The target is ribokinase from Alphaproteobacteria.

Target sequence: MITVFGSLNVDLLFNLDRLPAPGETVLTREIVQLPGGKGANQATAAAKAGAPTRFVGCVGEDGLGAPVLASLTAAGCDVSGVREVPGATGTAVVMVERSGENQIVVGSGANMAVVASMLESVALGPGDTLVCQMEIPPEATAAALAAARRAGARTILNLAPARPLPPEVLADVDLLIVNEGEAAVLAGSAAPPLETARGLAAAHELTCVVTLGGDGALAVTPDGRGCRVGTLAVQAVDTVGAGDAFVGVLAASLDVGMGLPNALHRASVAAGLTCTRPGAAAALPDAAEIDGRLSALARPVDLGDG

Starting minibinder: GKLILPFTGYQVEFEMDTDNPNDFAIGRQILLAILELEEYKLEVEGEDTTAAIAEVKQALKELDEAEKAAQ

Here is the predicted structure of the unmutated complex.
């Protein structure tokens, strides 16, 4: 069972003719509401990829979280662990001009009410997987990882957005997923991704996965062994949500008993498919779509241990 | 009515349906997101955003008053 402990947002998209200049007022009558939040997106991706999945997080009493909960439920995700709290649902305010340029303002809202004690009603144990991101209070994330580790569950952390972490938090992580920028922030240097992954994997006794955008992904296990996967040759329409697709599908594939190379292969296919359609949650593929495209991507390459 | 969303350096005018309670919730949510950003700039980045914060708080107050008047 996958438990995603994380953020739920409503994305509020303003379709503008152009982004305003300084001091300018621009009129809009149209605000598009879309499901968002890295937690909700990763839970959707995992559930659609065929793993039993629940989401634990907070929504506001403003009613704006209800469509996101409905989207999670439609994907097959259990949302019984979601709490409604006073205040606003988390929000990404996105202003998009006709050219496709955008500006984003994020309001954390109800996501700041998430606490690790919310997991006490979830019987985490061996055979379970906890998935976290970096969009809820850091202390809630740290406590949740520690509690899941003590219970014998697998712990997955997607360090998004990037921030430095204390070594004691990383000691509770089995699988760390970062992009190149996030890896550099965490490592405190801009070394090549494979070197960074090997350093992090050895220092913290974890598997480190680094996503490389159009160059695919690599993974290094605690013993230093690496593997690399490419990406689908696709024309990208919208890369938003590709990272969440990768995380959710990787988690789902590992939870159902796939080995790491096969899980990376499946996750990279999912991220590529997500890029071919607009939206974050709306672009996430199901298991049939992913598995039908596996042969279009070469199998992962063993990088050895050094 | 009209709601002015005071982003730093520019504004977006949102046309609200005062008969739709969801539009009040949307407007409030956007203003709270802007407020969080301006407070972060003041407290963490050292940018003097006190005037922008006051403007957003005033917009929130006006939104709350408009919502009460619509009930």

All structures and outcomes here are computed predictions, not measurements, and real binding may differ.

## Round 1: Q29R

Problem: Gln29, in the binder's first helix, touches target Leu64 and hydrogen-bonds to Thr91 and the Thr89 backbone. What does Q29R do?

Solution: It is expected to hurt, so the starting sequence remains the working design. No reliable bound arrangement emerges. Arginine may be too long to reproduce the amide's hydrogen bonds.

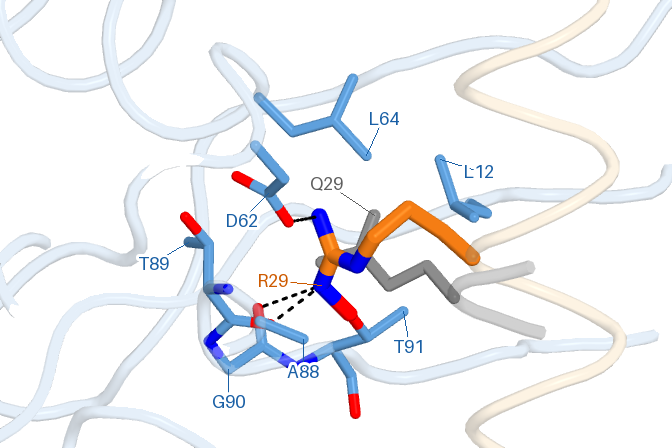
Q29R near target Leu64, Thr89 and Thr91, with the old side chain gray, the new one orange and target residues blue. Throughout, dashed lines are the polar contacts of just the one model drawn; some don't hold up in repeat predictions, and the text doesn't count them.

## Round 2: L5M

Problem: Leu5, on the binder's first strand, rests against target Phe14. How does L5M fare?

Solution: The substitution is expected to help and is kept. Met5 touches the same ring, perhaps fitting it more flexibly. Elsewhere, binder Gln29 gains a hydrogen bond to the target's Gly90 backbone while other contacts disappear, leaving the cause uncertain.

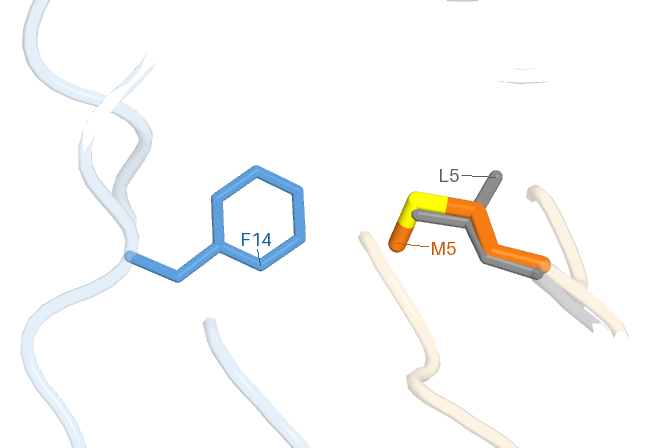
L5M beside target Phe14.

## Round 3: F14W

Problem: The binder's own Phe14, on its second strand, lies against target Arg29 and Ile31. What follows from F14W?

Solution: Tryptophan is expected to help and joins the working design. It retains both contacts and adds target Thr28, probably because its larger ring system covers more surface.

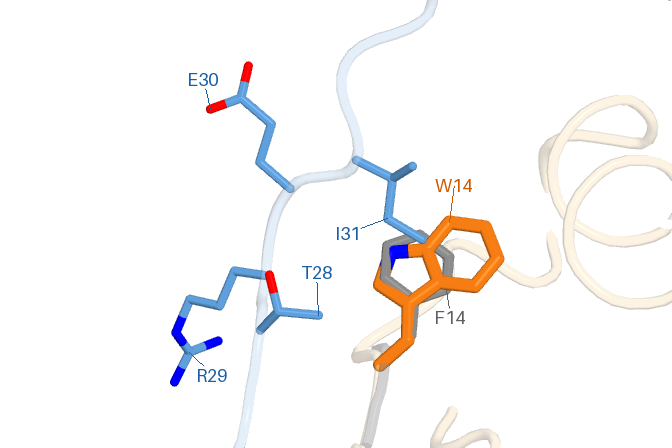
F14W with target Thr28, Arg29 and Ile31.

## Round 4: G9A

Problem: Gly9, in a binder loop, shares a backbone hydrogen bond with target Gly23. Does G9A matter?

Solution: It is expected to hurt, so glycine stays. Ala9 has no lasting contact. Binder Met5 loses target Phe14, and binder Phe7 loses target Met95 and Val105, although binder Gln11 gains contacts. The added methyl group may force a different loop shape.

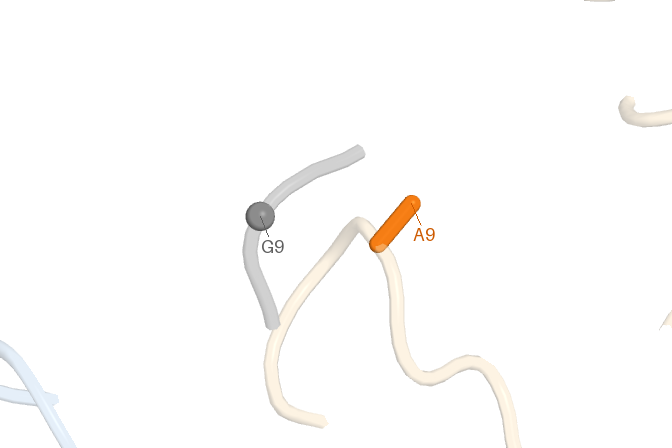
G9A, with no target residue near enough to show.

## Round 5: N22Q

Problem: Asn22, in the binder's first helix, has no consistent target partner. What happens with N22Q?

Solution: This is expected to help and is carried forward. Gln22 hydrogen-bonds to target Gln33 and touches Leu64, likely thanks to its extra methylene. Contacts shift elsewhere too: binder Ile4 reaches target Leu27, while binder Met5 and Gly9 lose their partners.

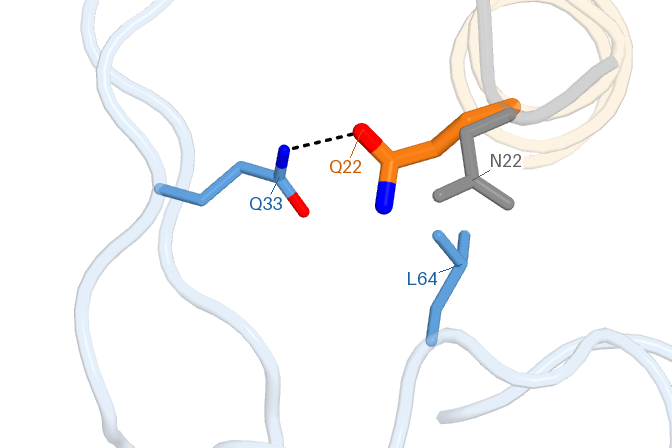
N22Q near target Gln33 and Leu64.

## Round 6: F7S and E13H

Problem: Binder loop residue Phe7 sits against target Phe14 and Met95. Glu13, on the binder's second strand, touches target Thr25 and pairs its backbone with Val26 and Thr28. What do F7S and E13H do together?

Solution: They are expected to hurt badly, and neither is kept. His13 preserves the strand contacts, whereas Ser7 holds on to nothing. Losing the aromatic ring is a plausible cause, though neither substitution is tested alone.

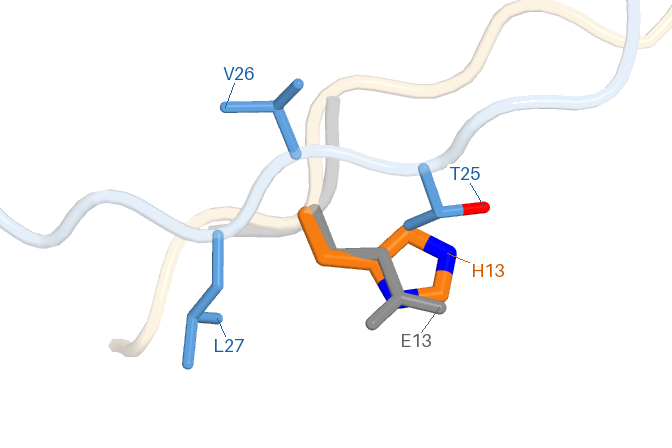
E13H alongside target Thr25, Val26 and Leu27.

## Round 7: D23E and V56T

Problem: Neither Asp23 in the binder's first helix nor Val56 in its second steadily touches the target. What comes of D23E with V56T?

Solution: The pair is expected to help, and both enter the working design. Glu23 forms a salt bridge with target Arg29, while Thr56 stays out of contact. Binder Val12 and Ile26 also reach target Pro20 and Ile31, respectively. Glutamate's longer reach may matter, but the two effects cannot be separated.

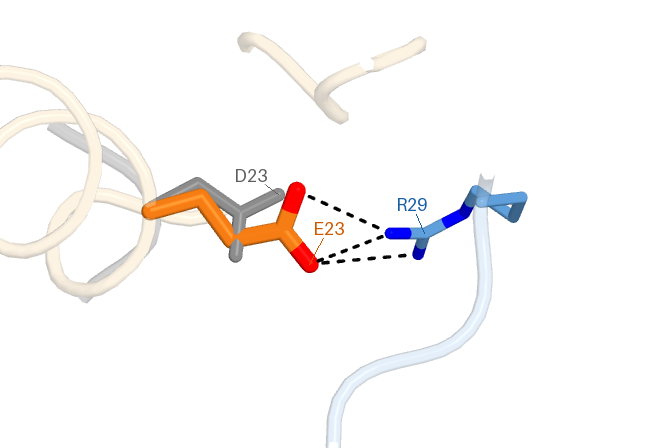
D23E beside target Arg29.

## Round 8: Y10L and Q11E

Problem: In the binder's loop, Tyr10 contacts target Met95 and Gln103. Its neighbour Gln11 touches target Pro20 and hydrogen-bonds to the backbones of Ala21, Glu24 and Val26. How do Y10L and Q11E fare?

Solution: Together they are expected to hurt and are dropped. Leu10 keeps only Met95. Glu11 retains Pro20 and Val26 but trades the Ala21 and Glu24 bonds for one to target Thr25. Either change could be responsible: leucine is smaller, and charged glutamate cannot donate side-chain hydrogen bonds to backbone carbonyls.

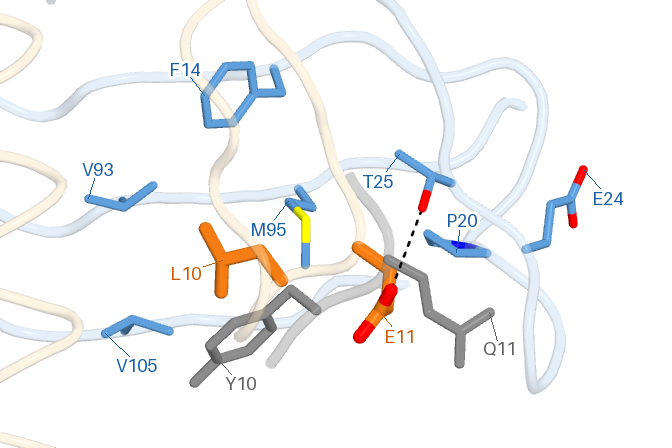
Y10L and Q11E among target Pro20, Glu24, Thr25 and Met95.

## Round 9: W14S

Problem: Trp14, on the binder's second strand, covers target Phe14, Thr28 and Arg29 and hydrogen-bonds to the Arg29 backbone. What is the effect of W14S?

Solution: Serine is expected to hurt severely, so tryptophan remains. The binder can no longer be placed with confidence, suggesting that a small polar group cannot replace the broad ring.

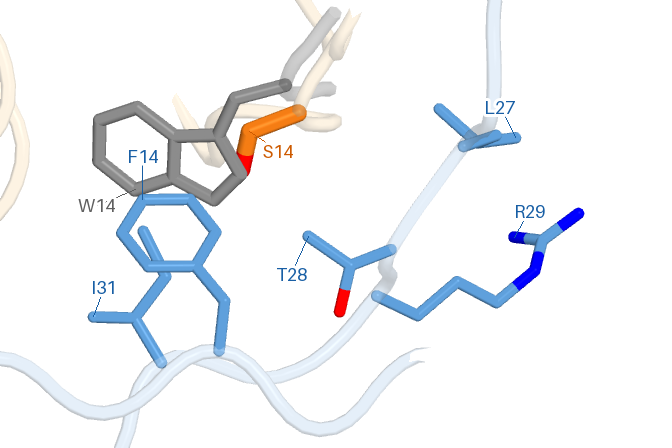
W14S near target Phe14, Thr28 and Arg29.

## Round 10: I30T

Problem: Ile30, in the binder's first helix, nestles against target Leu12, Phe14 and Val93. What does I30T bring?

Solution: It is expected to hurt greatly and is set aside. Of those partners, Thr30 reaches only Val93. It probably underfills this hydrophobic patch while bringing a hydroxyl into nonpolar surroundings.

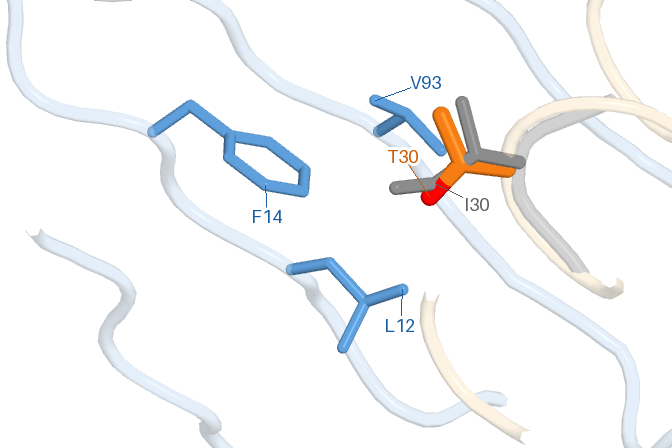
I30T with target Leu12, Phe14 and Val93.

## Round 11: W14V

Problem: Binder Trp14 still spans target Phe14, Thr28 and Arg29. How does W14V compare with the working design?

Solution: Valine is expected to hurt sharply and is not adopted. As with serine, the bound position becomes uncertain. Valine is hydrophobic and suits strands, so the site appears to need a large aromatic surface.

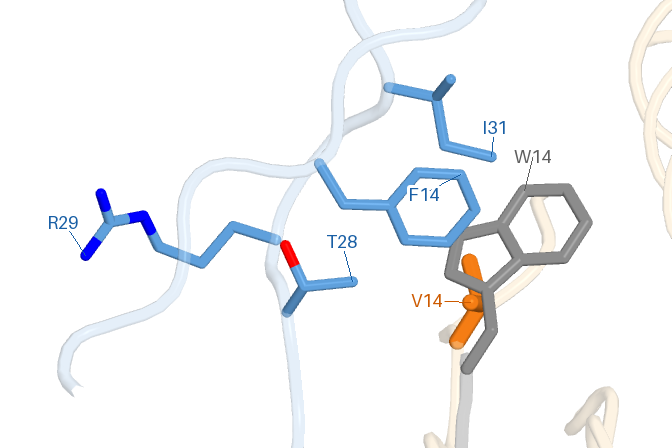
W14V near target Phe14, Thr28, Arg29 and Ile31.

## Round 12: A33H

Problem: Ala33, in the binder's first helix, only grazes target Thr91, Val93, Val105, Val106 and Gly107. What results from A33H?

Solution: The change is expected to hurt a great deal, and alanine stays. His33 meets Thr91, but contacts rearrange, with binder Phe7 losing target Met95 and binder Trp14 losing target Phe14. The ring may be too bulky for the gap.

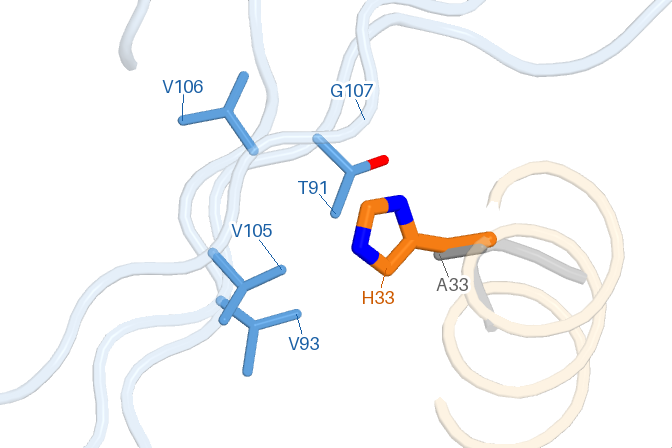
A33H near target Thr91, Val93 and Val105, with the old binder overlaid on the new pose.

## Round 13: A33L

Problem: With binder Ala33 lightly brushing those same target strands, what does A33L do?

Solution: Leucine, too, is expected to hurt badly and is discarded. It contacts target Thr91, Val105 and Gly107, yet binder Glu23 loses its salt bridge and binder Ala25 leaves target Leu64. Both polar and nonpolar replacements fare poorly, which points to size as the problem.

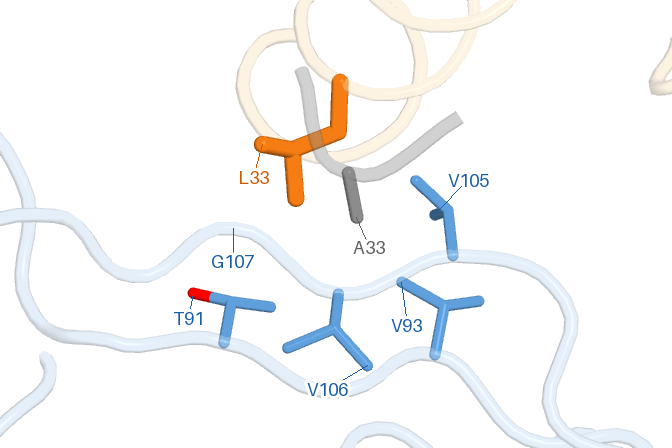
A33L among target Thr91, Val105 and Gly107.

## Round 14: I34T

Problem: Ile34, in the binder's first helix, makes glancing contact with target Val105. Does I34T change anything?

Solution: It is expected to hurt, so isoleucine is retained. Thr34 still skims Val105, while binder Glu23 loses its salt bridge and binder Ile26 loses target Ile31. The local contact does not explain this, though threonine may destabilize the helix.

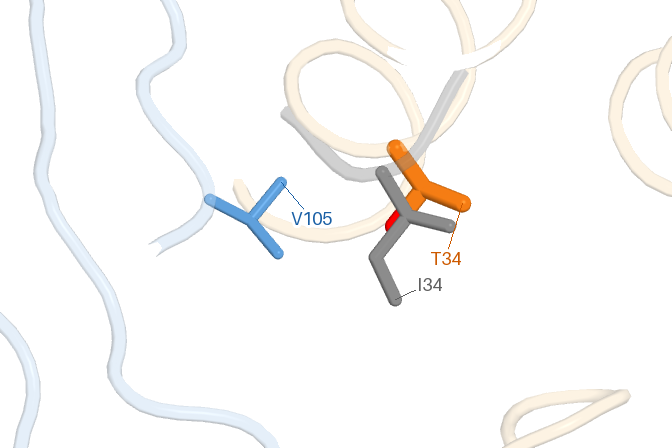
I34T beside target Val105.

## What the predictions favor

The best design comes from round 7 and carries L5M, F14W, N22Q, D23E and V56T. Together these are expected to help greatly relative to the start.

Final sequence: GKLIMPFTGYQVEWEMDTDNPQEFAIGRQILLAILELEEYKLEVEGEDTTAAIAETKQALKELDEAEKAAQ

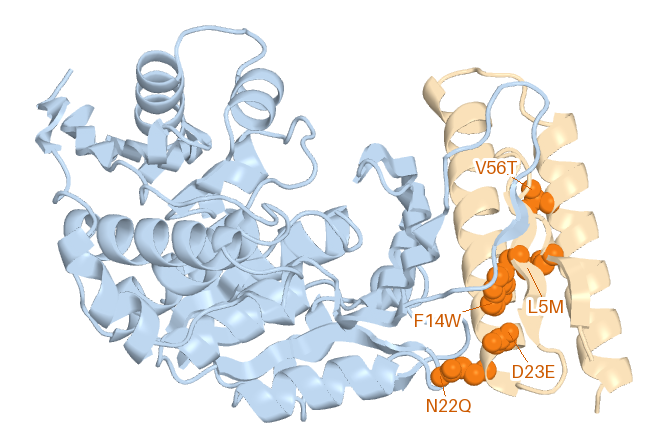
The final complex, with the target pale blue, the binder pale orange and side chains changed from the start as orange spheres.

The predictions favor a binder whose residues 11 to 15 pair backbones with target Val26 and Thr28, with a large aromatic at binder position 14, tryptophan being the best tried. In the preceding binder loop, they favor Gly9 and, on the evidence of paired substitutions, aromatics at 7 and 10 against target Met95 and an amide at 11.

Along the binder's first helix, they favor Gln22 reaching target Leu64, Gln29 bonding to the target backbone, and hydrophobic Ile30 against target Leu12, Phe14 and Val93. Binder Glu23 may contribute through its salt bridge with target Arg29. The choices to avoid in the binder are small side chains at 14, arginine at 29, threonine at 30 or 34, and bulk at 33, where alanine appears to let the helix sit close.